The target is a PadR family transcriptional regulator.

Target sequence: MKVTHSLALVALAMIQMNQEGDGYIWGYQLTKRSGVRSGVLYPQLDRMLAEGWLEDHWEERAADQKRPARRYYTLTDEGRIELGAVAHRVNTEPRFASMKGVFA

Starting nanobody, numbered sequentially rather than by an antibody scheme: QVQLVESGGGLVQPGGSLRLSCAASGSSPNYLSRGWYRQAPGKQRELVAHINSYGRARYADSVKGRFTISRDNAKNTVYLQMNSLKPEDTAVYYCNERYRHPGAPYEEEDYVDDSWGQGTQVTVSS

A model of the two together, with the target as the first chain:
Amino acid sequence: MKVTHSLALVALAMIQMNQEGDGYIWGYQLTKRSGVRSGVLYPQLDRMLAEGWLEDHWEERAADQKRPARRYYTLTDEGRIELGAVAHRVNTEPRFASMKGVFA
Amino acid sequence: QVQLVESGGGLVQPGGSLRLSCAASGSSPNYLSRGWYRQAPGKQRELVAHINSYGRARYADSVKGRFTISRDNAKNTVYLQMNSLKPEDTAVYYCNERYRHPGAPYEEEDYVDDSWGQGTQVTVSS
Repeated sequence: MKVTHSLALVALAMIQMNQEGDGYIWGYQLTKRSGVRSGVLYPQLDRMLAEGWLEDHWEERAADQKRPARRYYTLTDEGRIELGAVAHRVNTEPRFASMKGVFA
Repeated sequence: QVQLVESGGGLVQPGGSLRLSCAASGSSPNYLSRGWYRQAPGKQRELVAHINSYGRARYADSVKGRFTISRDNAKNTVYLQMNSLKPEDTAVYYCNERYRHPGAPYEEEDYVDDSWGQGTQVTVSS
């Protein structure tokens, strides 16, 4: 997968979120953490799902719950490796210099 | 709406095999994944296997290596091949389809909903 500016932002946010908690990545938090809007974010997530970097999961709804369930994501072993490679390129390539201090 | 019809359940001896089918009538433009849950008497319903629209499958730990989920897009049908069946696999198996909630706001594309089949009984007994 080609490493674009938006993919780099999304990858760095995912890595940080995966380290900070239970490994559950929520799309609404990812838009905030990466600064990448839904219209660009969700095509990136679809590609990661198709490549097998992510798995999607669904909240269980209580019997009386009225709001719809939300989908959330986890990294696969392949995803961790591939996003680590993206993060390495962000830390070493000059074209990503503006990102290095945000998540490192 | 989408209707899910399961078939292929039955009585089988330990070590035996069954193949479940789940045919969907109609199409959902918001389709995300389809698969199987099961519920034994007195137990909570649990995930067995799901395959997403990209063909990626996931399995409960208790069935990995024994069950295989697959998809035939031409027939709009998902299959569960169950091998090396154990008495612990005895349950009602429900087909489940997951899709993006049709009323969800654009910025919250992760709101989802599901549809369920009526269930098919699988009994593993000597």

Every structure and outcome here is computed, and none comes from a binding measurement.

Binder R98, in CDR3, rests against W58 on a target strand. Does R98->K damage predicted binding?

Result: It doesn't; binding improves, and this variant becomes the template. Lysine keeps the W58 contact, and binder H50 joins it. The slimmer cation may leave more room around the tryptophan.

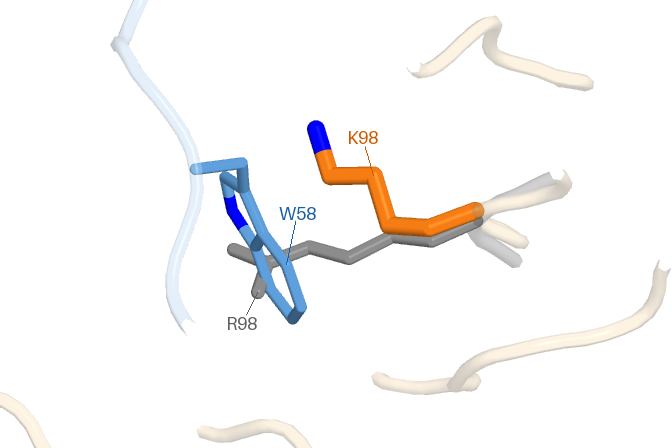
R98->K beside target W58, with the old side chain gray, the new one orange and target residues blue. Each close-up shows one of several predicted models, with close polar atoms joined by dashes; only those that persist from model to model count as bonds in the text.

Binder Y111, in CDR3, lies against target loop residues P68 and R70. Is the Y111->Q variant predicted to bind worse than the template?

Result: No, it is about equivalent, and Y111 stays. Glutamine holds only P68, while binder R56 gains a salt bridge to target E55. The ring seems dispensable.

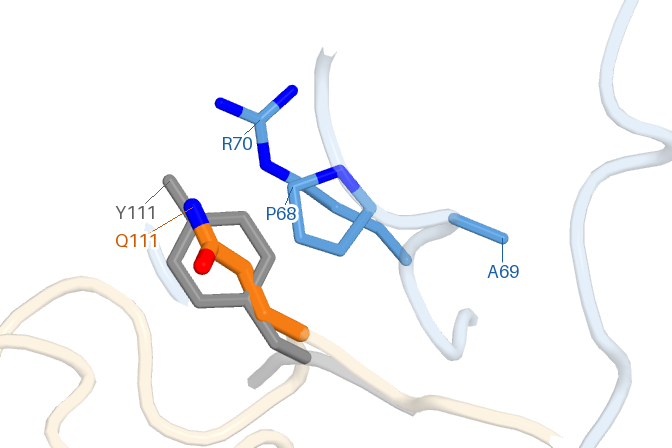
Y111->Q with target P68, A69 and R70.

Binder H50, in CDR2, touches target W58. Is the H50->L variant a tighter or a looser binder in the model?

Result: Looser. Leucine still meets W58, but binder R58 stops packing against target H57. A flat, polar ring may fit here better than a branched hydrocarbon.

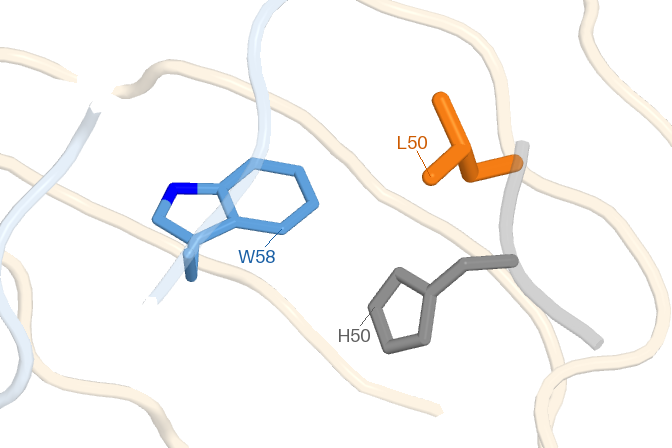
H50->L beside target W58.

Binder S33, in CDR1, also borders target W58. Does S33->L harm predicted binding?

Result: It does; binding suffers greatly. Leucine keeps the contact and others appear elsewhere, so the contacts don't explain the drop. This spot may have little room for bulk.

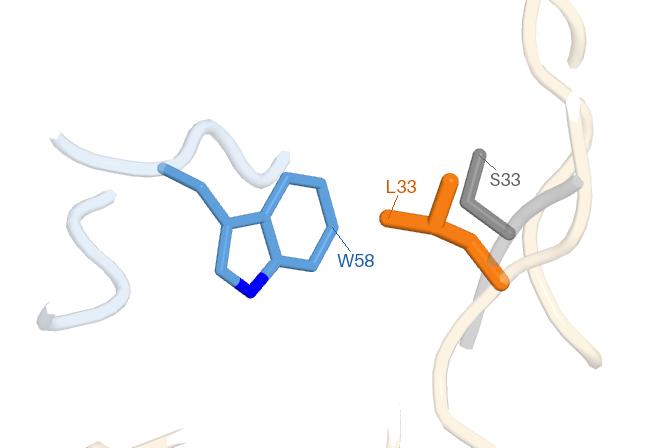
S33->L beside target W58.

Back at binder Y111, which leans on target P68 and R70, is Y111->M expected to bind worse than the template?

Result: No, it is comparable, and is not adopted. Methionine reaches both residues, suggesting that a flexible chain can cover this loop as well as a ring can.

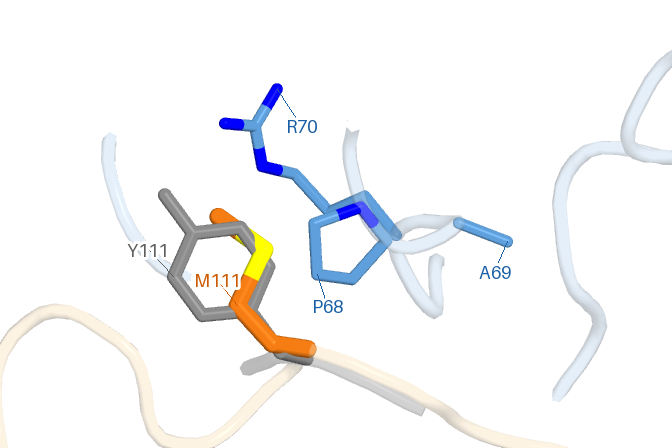
Y111->M with target P68, A69 and R70.

Binder D114, in CDR3, only grazes target R61. Does D114->G make predicted binding tighter or looser?

Result: Neither; it roughly matches the template, which stands. Glycine has no lasting target contact, and binder D113 loses its salt bridge to R61. That pairing apparently contributes little.

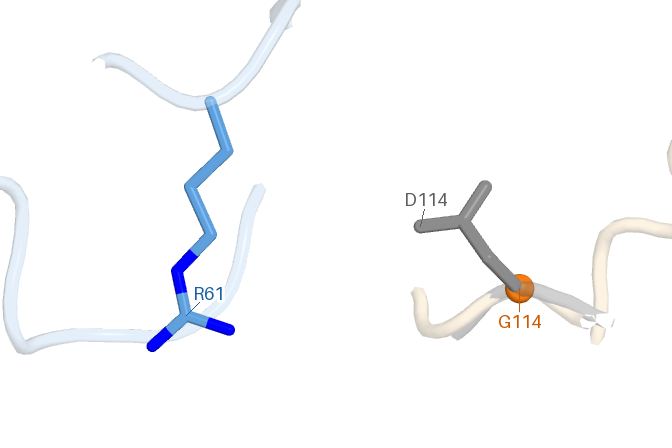
D114->G near target R61.

Binder K98 lies against target W58. Does K98->F damage predicted binding?

Result: It does, severely, and the variant has no reliable placement on the target. Its contacts cannot be read, but a rigid, neutral ring seems a poor substitute for a flexible cation.

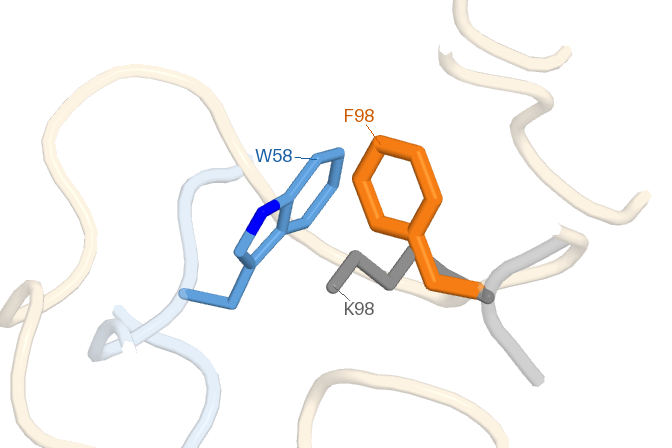
K98->F beside target W58, with the variant laid onto the earlier design's pose.

Binder V112, in CDR3, touches target R71 and pairs backbone to backbone with target A69. Is V112->W predicted to bind worse than the template?

Result: No, it is better, and becomes the template. Tryptophan keeps the pairing, spreads across target W58, A69, R70 and R71, and hydrogen-bonds to the R70 backbone. Its broad ring probably fills space that valine leaves open.

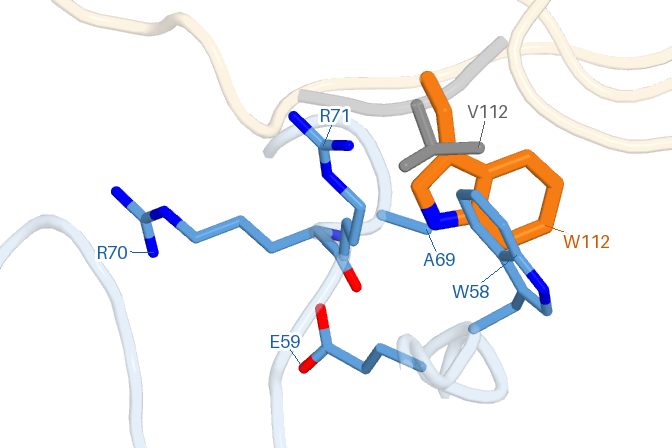
V112->W with target W58, E59, A69, R70 and R71.

Binder L32, in CDR1, now sits against target W58. Is the L32->I variant expected to bind more tightly or more loosely?

Result: More loosely. Isoleucine touches target R71 instead, and binder N52 loses its hydrogen bond to target D56. Branching nearer the backbone may spoil the fit.

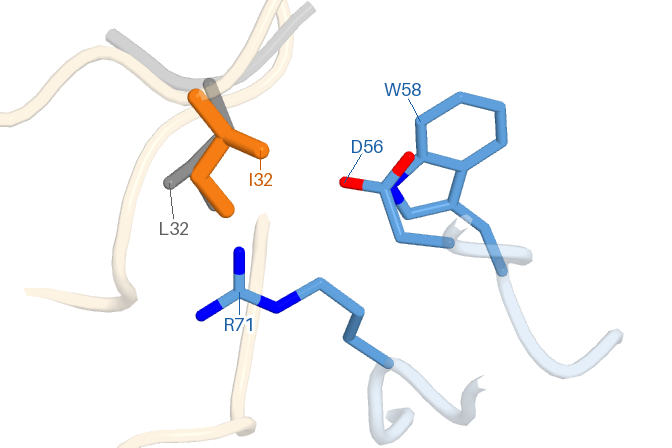
L32->I with target D56, W58 and R71.

Binder R56, in CDR2, hydrogen-bonds to the backbone of target A50 and E51 and touches G52. Binder D110, in CDR3, hydrogen-bonds to target Y42 and Y73, and holds R71 by a salt bridge and a backbone pairing. Do R56->T and D110->Y together damage predicted binding?

Result: They do, badly, and the model finds no trustworthy pose. Losing the aspartate's polar network is a plausible cause, but neither edit is isolated.

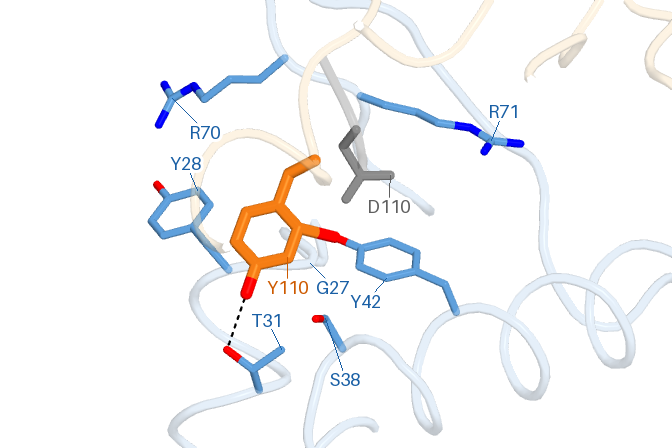
D110->Y with target residues including Y42, R70 and R71.

Binder W112 spans target W58, A69, R70 and R71. Is W112->A worse than the template in the model?

Result: Yes, far worse. Alanine retains only the W58 contact and the backbone pairing with A69. The pairing alone seems insufficient without a side chain to fill the site.

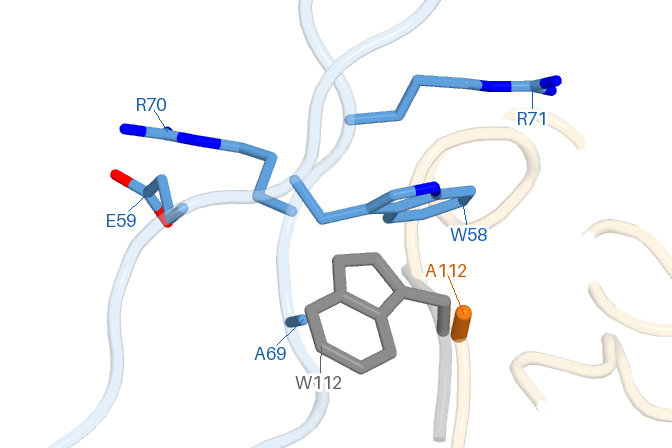
W112->A with target W58, E59, A69, R70 and R71.

Binder S33 touches target W58, and binder E109, in CDR3, touches Y42 on a target helix. With S33->G and E109->Y together, is predicted binding tighter or looser?

Result: Tighter, and both edits enter the template. Glycine makes no steady contact, tyrosine lies against Y42, and binder H50 gains packing and a hydrogen bond with W58. Extra room near W58 or aromatic packing on Y42 could be responsible; the credit cannot be divided.

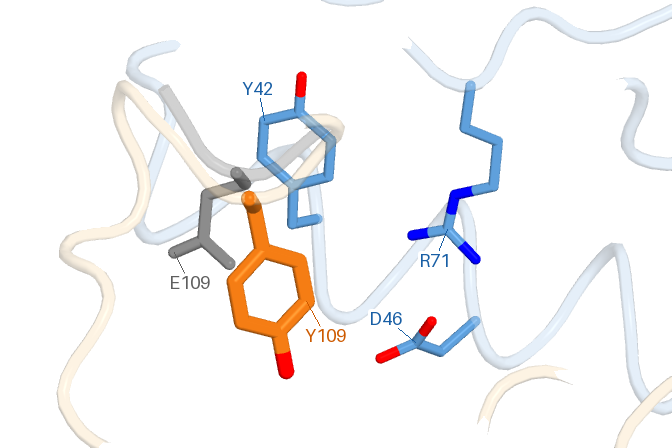
E109->Y with target Y42, D46 and R71.

Binder Y109 rests on target Y42, while binder D110 ties together target Y42, R71 and Y73. Do Y109->F and D110->V harm predicted binding?

Result: They do; binding suffers heavily. Phenylalanine still meets Y42. Valine touches Y42 and keeps the backbone pairing with R71, but the salt bridge and both tyrosine hydrogen bonds vanish. That points toward the lost carboxylate, though the edits are not separated.

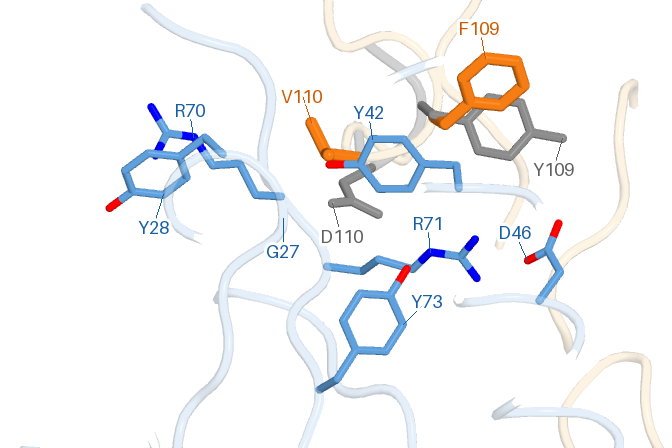
Y109->F and D110->V with target residues including Y42, R71 and Y73.

Binder K98 still packs against target W58. Is restoring arginine, K98->R, predicted to be worse than the template?

Result: Yes, much worse. Arginine touches W58, but binder L32 loses its contact there and binder H50 its hydrogen bond. The charge is unchanged, so the wider tip may be disturbing its neighbours.

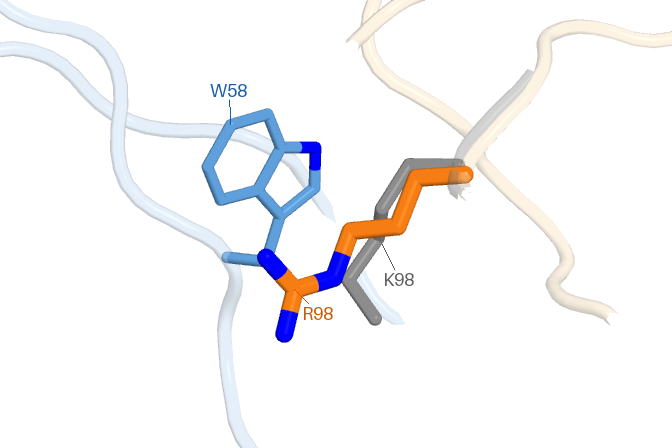
K98->R beside target W58.

Binder W112 covers target W58 and the stretch from A69 to R71. Does W112->Y give tighter or looser binding in the model?

Result: Neither; it is about level, and W112 stays. Tyrosine covers W58, A69 and R70, keeps the A69 pairing and hydrogen-bonds to the backbone of target E59. Either large aromatic appears to serve.

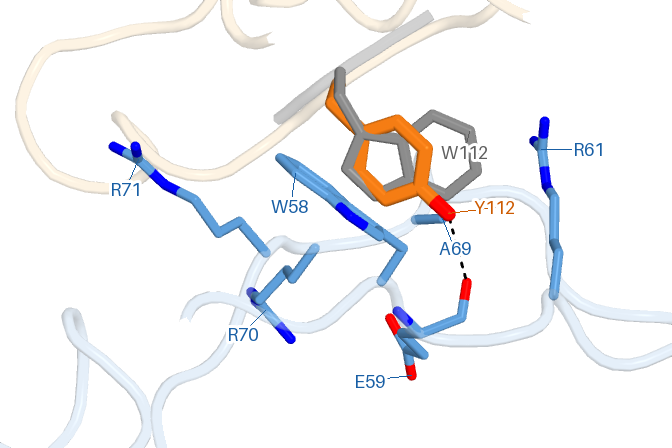
W112->Y with target W58, E59, R61, A69, R70 and R71.

Binder Y106, in CDR3, lies along target helix residues S38, G39, Y42 and P43. Does Y106->Q damage predicted binding?

Result: It doesn't; binding is stable, and the template is unchanged. Glutamine makes no consistent contact, so this patch may be peripheral, although hydrogen bonds regained by binder R56 could compensate.

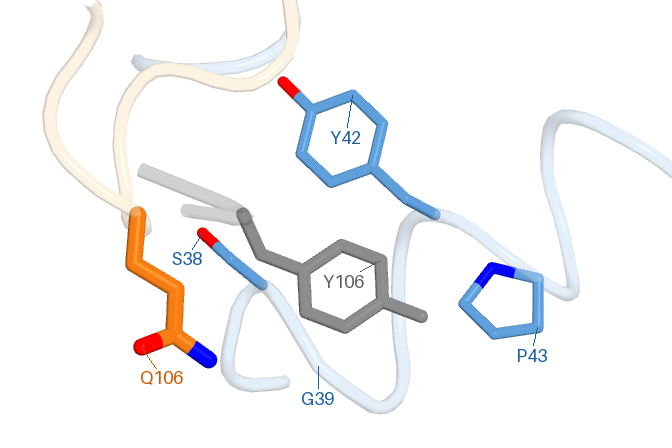
Y106->Q with target S38, G39, Y42 and P43.

Binder A57, in CDR2, just brushes target E55. Is A57->G expected to bind worse than the template?

Result: No, it is much the same, and A57 stays. The faint contact goes, along with binder R56's salt bridge to E55 and binder W112's pairing with target A69. The contacts don't explain why this costs so little.

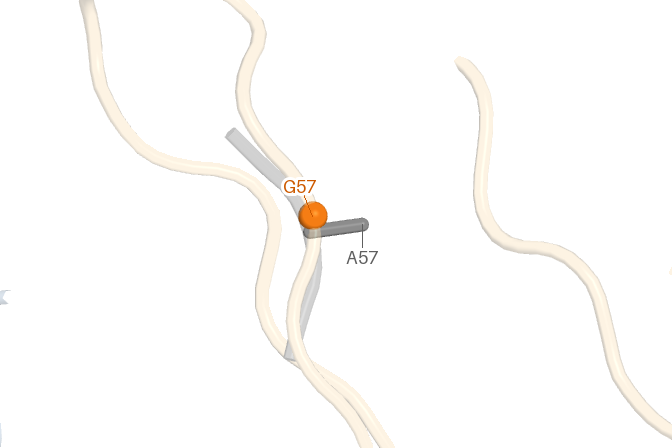
A57->G, with no target residue close enough to be drawn.

Consider again binder K98, against target W58. Is the K98->E variant a tighter or a looser binder in the prediction?

Result: Far looser, with no dependable pose. A cation can interact favorably with a tryptophan's electron-rich face, and reversing the charge would plausibly forfeit that.

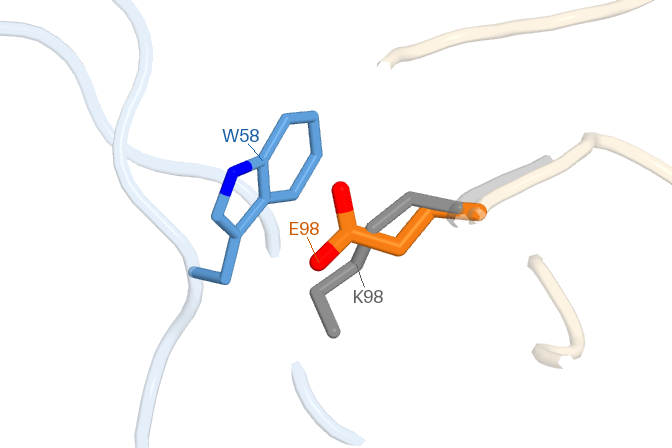
K98->E beside target W58, with the variant laid onto the earlier design's pose.

At the same binder lysine beside target W58, does K98->V damage predicted binding?

Result: It does, greatly, and the variant's position on the target is uncertain. Valine is short and neutral. Taken with phenylalanine, glutamate and arginine, this suggests the site needs reach, positive charge and slenderness together.

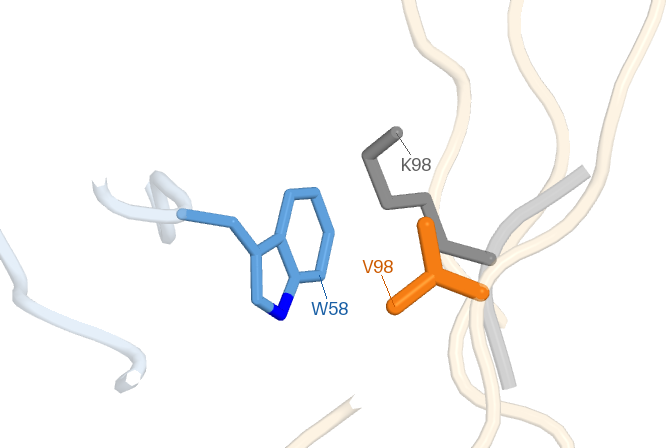
K98->V beside target W58.

The best design overall carries S33->G, R98->K, E109->Y and V112->W. It is predicted to bind far better than the starting nanobody, with a confidently modelled interface.

Final sequence: QVQLVESGGGLVQPGGSLRLSCAASGSSPNYLGRGWYRQAPGKQRELVAHINSYGRARYADSVKGRFTISRDNAKNTVYLQMNSLKPEDTAVYYCNEKYRHPGAPYEEYDYWDDSWGQGTQVTVSS

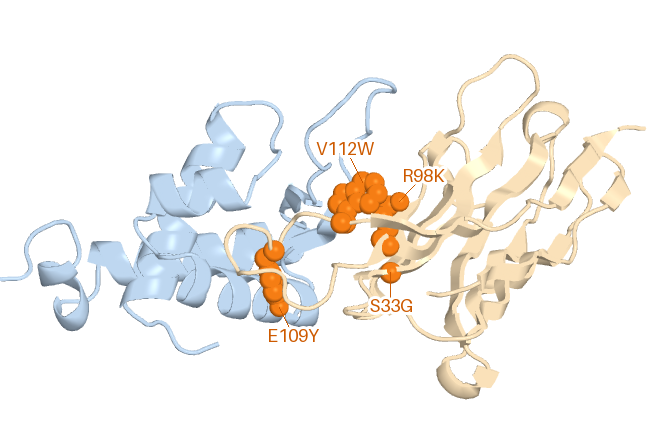
The final complex, target pale blue and binder pale orange, with side chains that differ from the start as orange spheres.

So what does this target want from a binder? The predictions favor a close fit around target W58: lysine at binder position 98, leucine at 32, histidine at 50, and a large aromatic at 112 that also covers the target's A69 and R70. They favor keeping aspartate at binder 110 to engage target Y42, R71 and Y73, although it is only ever replaced alongside another edit. Glycine at binder 33 and tyrosine at 109 are favored as a pair.

Binder CDR2 adds contacts from target L49 to H57, while binder positions 57, 106, 111 and 114 tolerate the edits tried. The predictions argue against leucine at binder 33 or 50, isoleucine at 32, alanine at 112, and every tested alternative to lysine at 98, even arginine.